A minibinder against a Vulcanimicrobiota STAS domain protein

The starting design was a helical minibinder of 86 residues, set against a largely helical face of its target, a STAS domain-containing protein from a Vulcanimicrobiota bacterium. All structures and binding changes here were predicted by computer, and none was measured.

Target: MKTKTTKVQIFASDLLDIERDEARIDAIVDRHTERVVVDIAELSILDVGRMRSLVALLRRSRAHGIEFSVRTSHDEVRRQLALTGLDRILEIDGDSAA

Starting design: MGFFLLLALLSDSLLEKLYDYIENGDPSPEEAFDKFLELIAEELNVEKDSDYMKEKRKEFKKAGKDEYNEFKKDVRELIKEIKKRQ

Backbone model:
């Protein structure tokens, strides 16, 4: 059992405490992490604090070459990500209609 | 115009740089938005001439005097919130 490929899933409630917590970010983005998925499908709107935490995780994941995506279900959240242009920088799993 | 959400992209330190630039330099709207875009590019590690930056620059060109006043107000509000958090 040499290498374990891992996908770390972060939910909306987890985002509230991350933006300034380097230890939490280090725990999420470790050397065995291949993909980080931030699942905010439950959110009907993306608040500023969660947005800042999302960017902090994105920056750390990109610095380590780790795949990063966001799962959404509400149109307003997708619109917010499009307005910031983050939809052009990160993968959005916007298949809520499926 | 969603300036508030775009301003949220900046780390505390870059947002403070933007705030100082606006308050100490009294820049024109164009100068202020150019500085903001520069800081976004730094934060997200994207090229200044990238398609992302060109699109944002195009969006900001549509901003008039009222939008710029709202932008400055949003910067001040976010700085105020950051100071509360310590």
């Amino acid at each position: 059992m040499k290498t374990k490929t891992t996908k770390v899933q972060i939910f909306a409630s987890d985002l509230l405490d991350i933006e300034r917590d380097e230890a939490r970010i280090d725990a999420i983005v470790d050397r065995h992490t291949e993909r980080v998925v931030v699942d905010i499908a439950e959110l009907s709107i993306l608040d500023v604090g969660r947005m800042r935490s999302l960017v902090a995780l994105l920056r750390r994941s990109r610095a380590h070459g780790i795949e990063f995506s966001v799962r959404t279900s509400h149109d307003e959240v997708r619109r917010q990500l499009a307005l910031t242009g983050l939809d052009r920088i990160l993968e959005i799993d916007g298949d809520s209609a499926a | 115009m969603g300036f508030f959400l775009l301003l949220a992209l900046l780390s505390d330190s870059l947002l403070e740089k933007l705030y100082d630039y606006i308050e100490n330099g009294d820049p024109s709207p164009e100068e202020a938005f150019d500085k903001f875009l520069e800081l976004i590019a730094e934060e997200l590690n994207v090229e200044k001439d990238s398609d992302y930056m060109k699109e944002k620059r195009k969006e900001f060109k549509k901003a008039g005097k009222d939008e710029y006043n709202e932008f400055k107000k949003d910067v001040r509000e976010l700085i105020k919130e950051i100071k509360k958090r310590q």

The binder's first helix laid Phe4, Leu5, Leu6, Ala8 and Leu9 across the target's Val48, Met51, Gln80, Thr84 and Leu86. Its Leu44 and Tyr52 met the target's Ile89, while Asp12 and Glu43 paired with target arginines. Each mutant was made from the incumbent, the best design so far, and compared with it.

The first mutant changed Glu43 to Tyr in the third helix, where the glutamate formed a salt bridge with the target's Arg59. Predicted binding improved, and this became the incumbent. Tyr43 packed against the target's Val55 and Arg59 and made a backbone hydrogen bond with Arg59, although binder residues Leu44 and Lys56 lost some packing. Lying against the arginine may have been worth more than the charge pair alone.

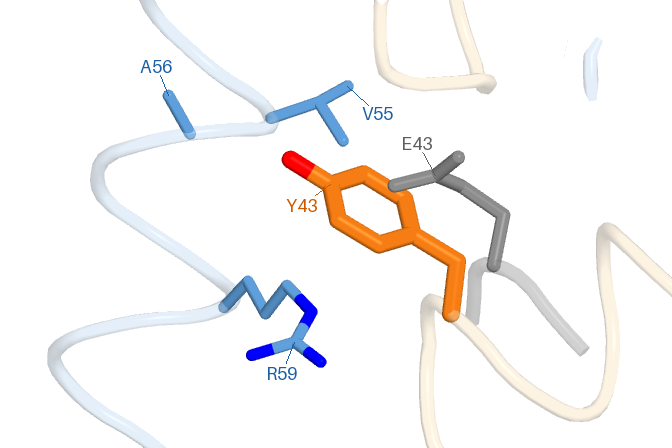
Glu43 to Tyr beside target Val55, Ala56 and Arg59, with the old side chain gray, the new one orange and target residues blue. Throughout, dashed lines are the polar contacts of just the one model drawn; only those that persist from model to model count as bonds in the text.

Val46 to Lys altered a loop residue resting on the target's Ile89. It greatly loosened the predicted grip, and the mutant could not be placed with confidence. A positive charge probably suited neither that hydrophobic neighbor nor the target's nearby Arg62.

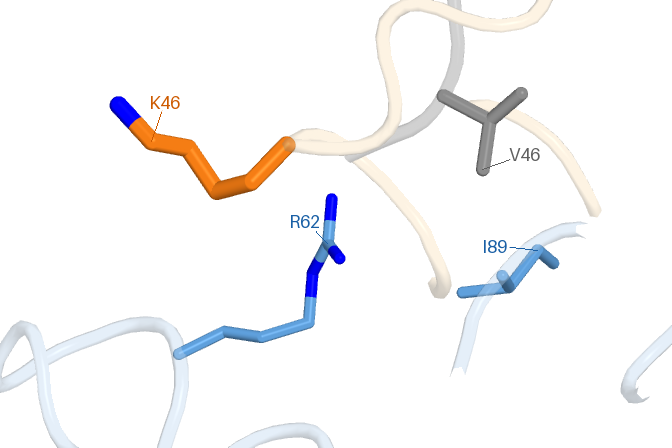
Val46 to Lys, overlaid on the earlier design's pose, with target Arg62 and Ile89.

Leu9 to Tyr replaced a first-helix side chain packed against the target's Thr84 and Leu86. The computed effect was strongly unfavorable, with no reliable pose. The site may have lacked room for a rigid ring and its hydroxyl.

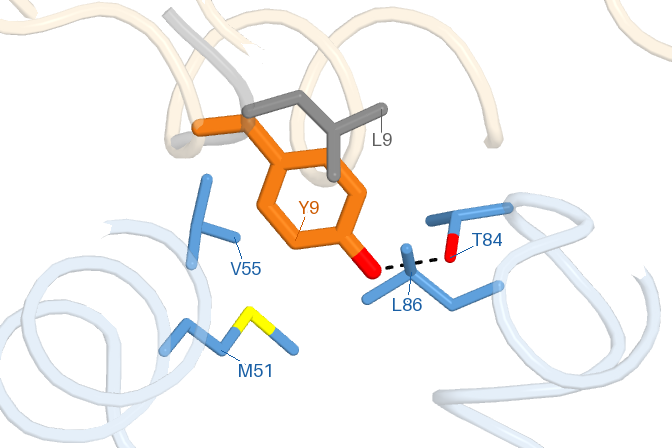
Leu9 to Tyr with target Met51, Val55, Thr84 and Leu86.

Next came Tyr52 to Glu in the fourth helix. The tyrosine hydrogen-bonded to the backbone of the target's Thr84 and packed on Gly85 and Ile89. Binding was predicted to weaken, and the placement became uncertain. Glutamate presumably could neither cover that surface nor donate the same hydrogen bond.

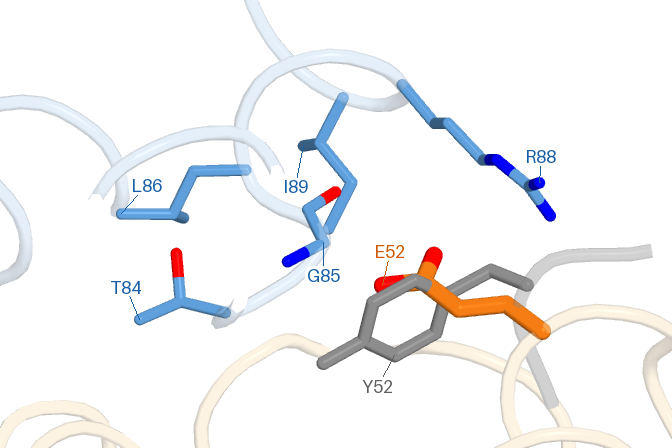
Tyr52 to Glu with target Thr84, Gly85, Leu86, Arg88 and Ile89.

Tyr43 to Trp and Tyr52 to Thr together replaced the rings lying against the target's Arg59 and Ile89, respectively. With both in place, predicted binding fell and no dependable pose emerged. Threonine was probably too short to stand in for Tyr52, though the tryptophan may also have contributed.

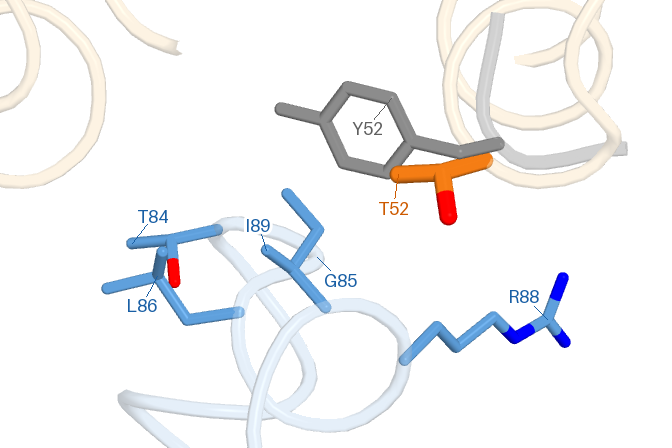
Tyr52 to Thr with target Thr84, Gly85, Leu86, Arg88 and Ile89.

Another mutant combined Ala8 to Asp, Tyr43 to Gln and Glu55 to Asn. Ala8 sat on the target's Met51, Tyr43 lay against Val55 and Arg59, and Glu55 grazed Arg88. Our calculations indicated that the set strongly disfavored complex formation, leaving the pose unresolved. A charge pressed against methionine was a plausible cause, but the three effects could not be separated.

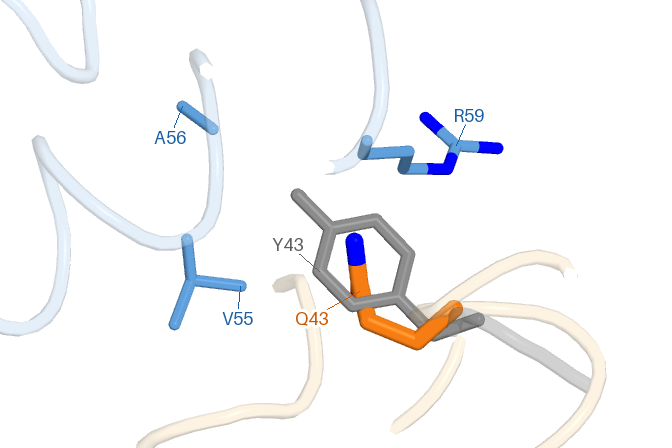
Tyr43 to Gln with target Val55, Ala56 and Arg59.

Tyr43 to Asp, on its own, removed the ring from the target's Val55 and Arg59. Predicted binding was essentially unchanged, and the incumbent stayed. Asp43 both packed against Arg59 and formed a salt bridge with it, while the binder's Leu5 gained contact with the target's Val48 and Met51. Close contact with Arg59 apparently did not require a ring.

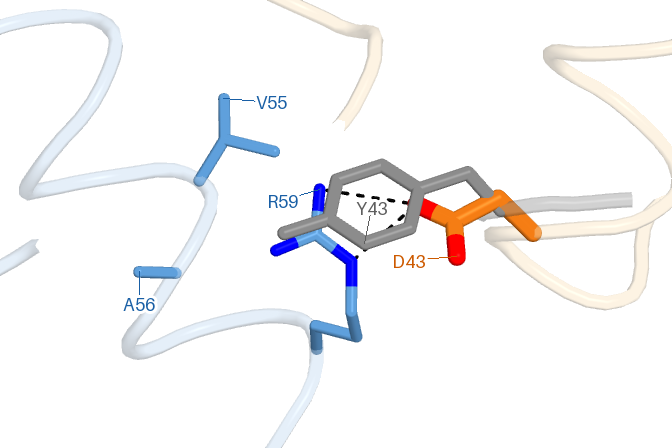
Tyr43 to Asp with target Val55, Ala56 and Arg59.

Leu6 to Tyr, Leu44 to Ser and Tyr52 to Lys came together. Leu6 packed on the target's Thr84, Leu44 made a backbone hydrogen bond with Arg62, and Tyr52 spanned Thr84, Gly85 and Ile89. The modelled grip became much looser, with no trustworthy placement. Losing Tyr52 was again a suspect, though not the only one.

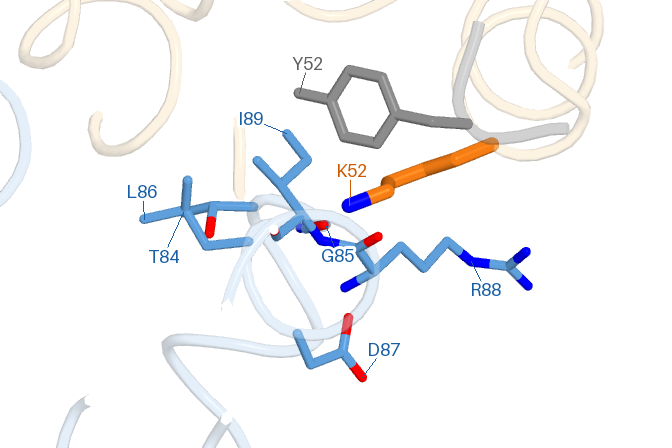
Tyr52 to Lys, overlaid on the earlier design's pose, with target residues Thr84 through Ile89.

Leu5 to Glu and Asp12 to Lys were then combined with Tyr43 to Asp. Leu5 rested on the target's Gln80, Asp12 formed salt bridges with Arg20 and Arg52, and Tyr43 lay against Val55 and Arg59. The predicted effect was unfavorable. Glu5 only brushed the target's Gln80 and Thr84, Lys12 hardly reached Arg52, and Asp43 again paired with Arg59. The binder's Ala8 left the target's Met51, while small contacts formed elsewhere. Since Asp43 alone had been neutral, the cost probably came from the lost packing at position 5, the reversed charge at 12, or both.

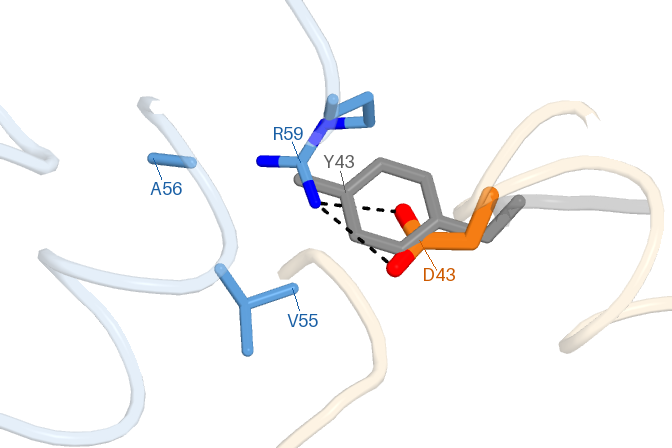
Tyr43 to Asp with target Val55, Ala56 and Arg59.

Ala8 to Glu changed the small residue facing the target's Met51. Binding was computed to be weaker, and the pose was uncertain. As with the earlier aspartate, a larger, charged side chain probably fitted poorly against this hydrophobic patch.

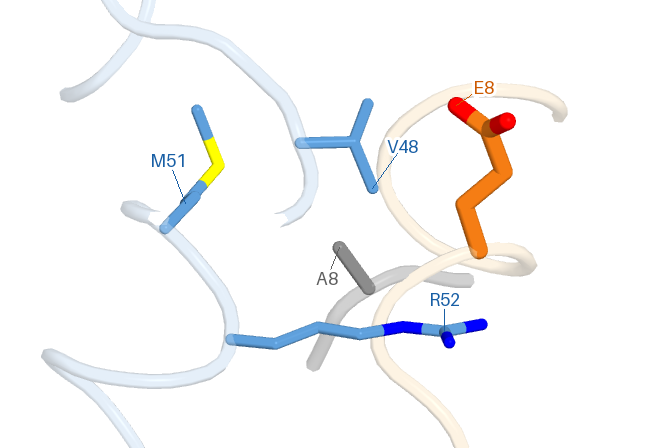
Ala8 to Glu with target Val48, Met51 and Arg52.

Ser11 to Glu and Asp12 to Gln altered a loop residue that skimmed the target's Arg52 and the aspartate bridging Arg20 and Arg52. With the pair in place, predicted binding dropped and the complex had no reliable arrangement. An acid one position earlier apparently did not substitute for Asp12, although neither mutation was tested alone.

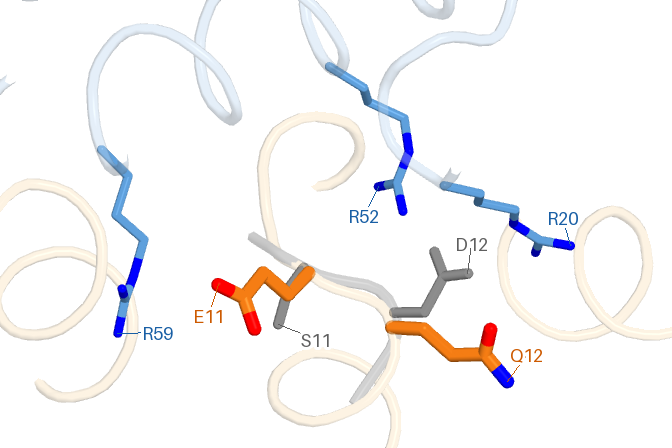
Asp12 to Gln and Ser11 to Glu, overlaid on the earlier design's pose, with target Arg20, Arg52 and Arg59.

Leu15 to Phe, Leu44 to Trp and Lys56 to Pro formed the next mutant. Leu15 lightly touched the target's Arg52, Leu44 made its backbone hydrogen bond with Arg62, and Lys56 hydrogen-bonded to the backbone of Leu83. The calculations strongly disfavored this complex and gave no convincing pose. Proline could have disrupted the fourth helix, or either ring could have crowded its surroundings.

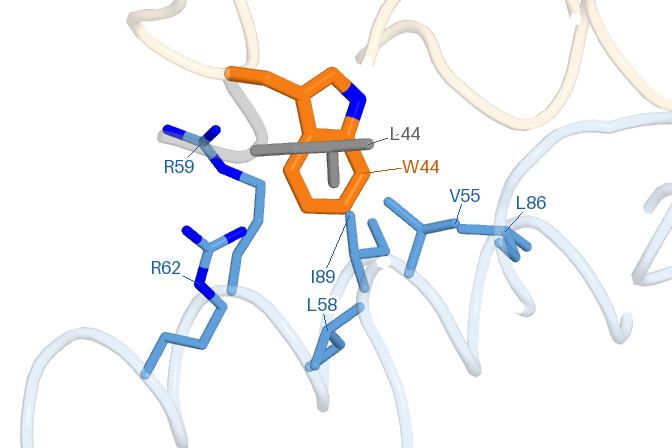
Leu44 to Trp with target Val55, Leu58, Arg59, Arg62, Leu86 and Ile89.

Leu9 to Met and Lys56 to Met changed the leucine on the target's Thr84 and Leu86 and the lysine bonded to Leu83. Predicted binding stayed about level, so neither was kept. Met9 packed on the target's Val55 and Leu86, while Met56 lost the hydrogen bond and only grazed Thr84. The binder's Ala8 shifted from Met51 toward Val48 and Arg52, and its Glu55 settled against Arg88. Flexible methionine seemed to fit where tyrosine had not.

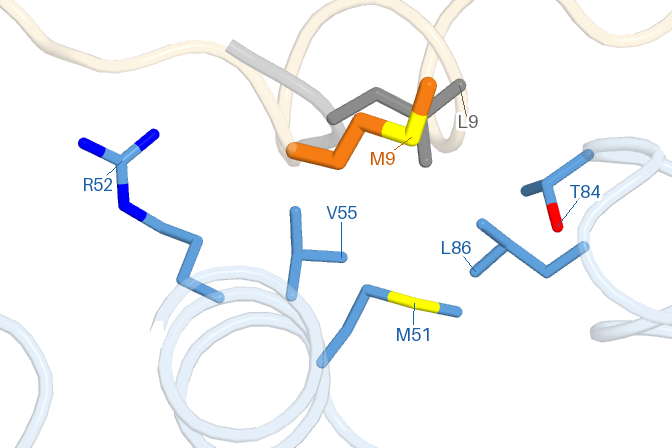
Leu9 to Met with target Met51, Arg52, Val55, Thr84 and Leu86.

Phe4 to Tyr, Leu9 to Met and Leu78 to Trp followed. Phe4 scarcely touched the target's Val48, Leu9 packed on Thr84 and Leu86, and Leu78, in the fifth helix, had no steady target contact. The predicted grip tightened, and all three were carried forward. Tyr4 packed on the target's Val48, Met9 kept the leucine's partners, and Trp78 reached Val48 and Arg52. The binder's Leu5 also gained Thr84, and its Leu44 gained Leu58 and Arg59. Fuller coverage around Val48 was a likely reason, though no single mutation could be credited.

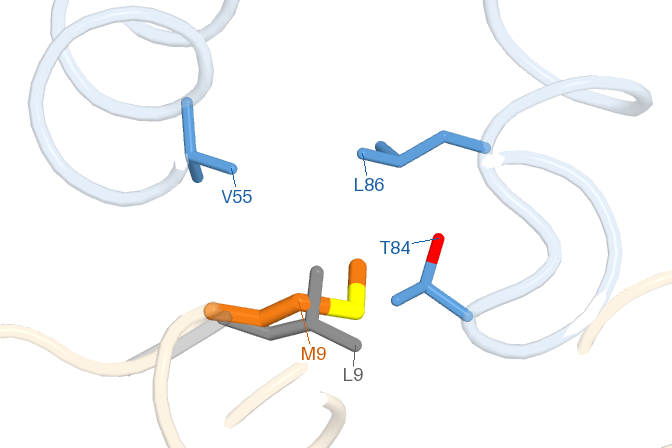
Leu9 to Met with target Val55, Thr84 and Leu86.

Leu6 to Ala shortened a side chain resting on the target's Thr84. The computed effect was about neutral, and the incumbent kept its leucine. Ala6 made only a glancing contact, perhaps tolerated because binder residues Leu5 and Met9 also covered Thr84.

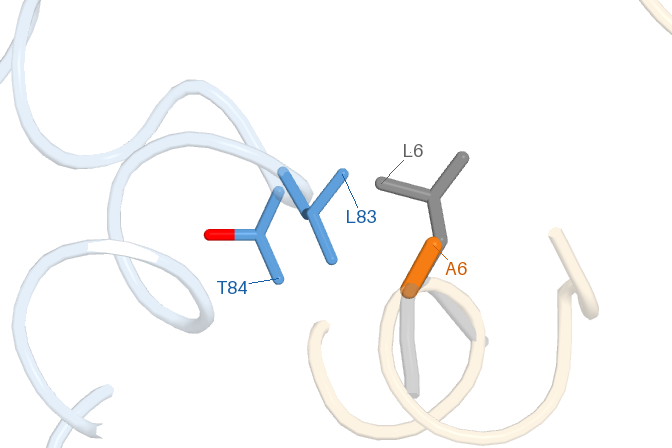
Leu6 to Ala with target Leu83 and Thr84.

Val46 to Leu was paired with Arg85 to Met. Val46 by now only brushed the target's Arg62 and Ile89, while Arg85 formed a salt bridge with Glu19 but sat close to the like charges of Arg20 and Arg52. Predicted binding improved greatly, and both were kept. Leu46 packed on the target's Ile89, Met85 packed on Arg20, and the binder's Glu55 gained a salt bridge with Arg88. Better hydrophobic reach and relief of repulsion probably outweighed the lost Glu19 pairing, though their shares were unknown.

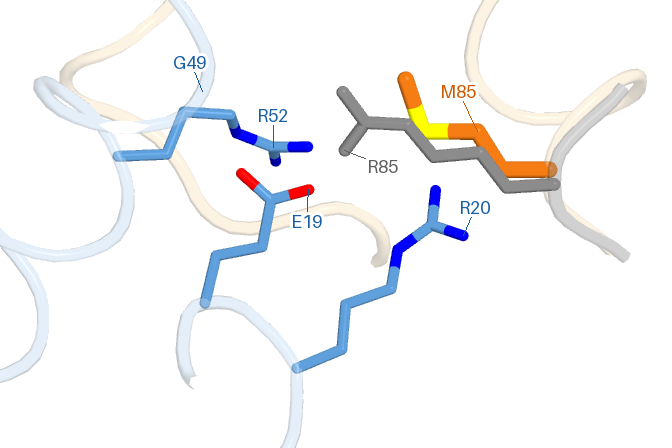
Arg85 to Met with target Glu19, Arg20, Gly49 and Arg52.

That mutant was the best design overall, with a confidently modelled interface and far better predicted binding than the start. It carried Tyr4, Met9, Tyr43, Leu46, Trp78 and Met85.

Final design: MGFYLLLAMLSDSLLEKLYDYIENGDPSPEEAFDKFLELIAEYLNLEKDSDYMKEKRKEFKKAGKDEYNEFKKDVREWIKEIKKMQ

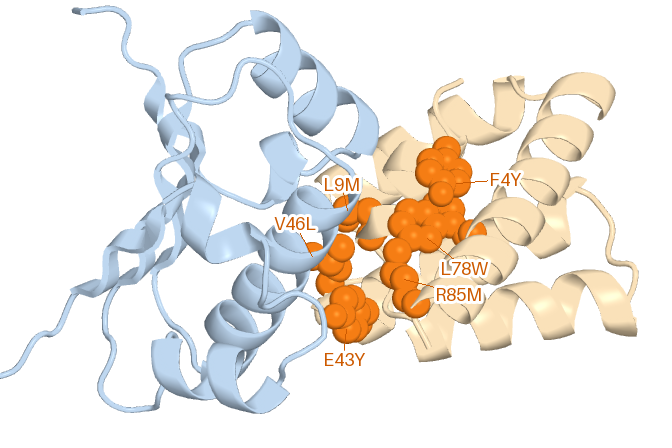
The final complex, with the target pale blue, the binder pale orange and side chains that differ from the start as orange spheres.

The predictions favored hydrophobic cover for the target's Val48, Met51, Thr84, Leu86 and Ile89. On the binder, that meant a small residue at 8, Leu or Met at 9, leucines at 5, 44 and 46, and Tyr52 with its hydrogen bond to the target backbone. Aromatic residues at 4 and 78 helped as part of a group, and position 6 tolerated trimming. The target's surrounding arginines were best met by Asp12, Glu55, Tyr or Asp at 43, and an uncharged residue at 85. The predictions argued against an acid at 8, tyrosine at 9, lysine at 46 and replacing Tyr52, and, less directly, against giving up the negative charge at 12.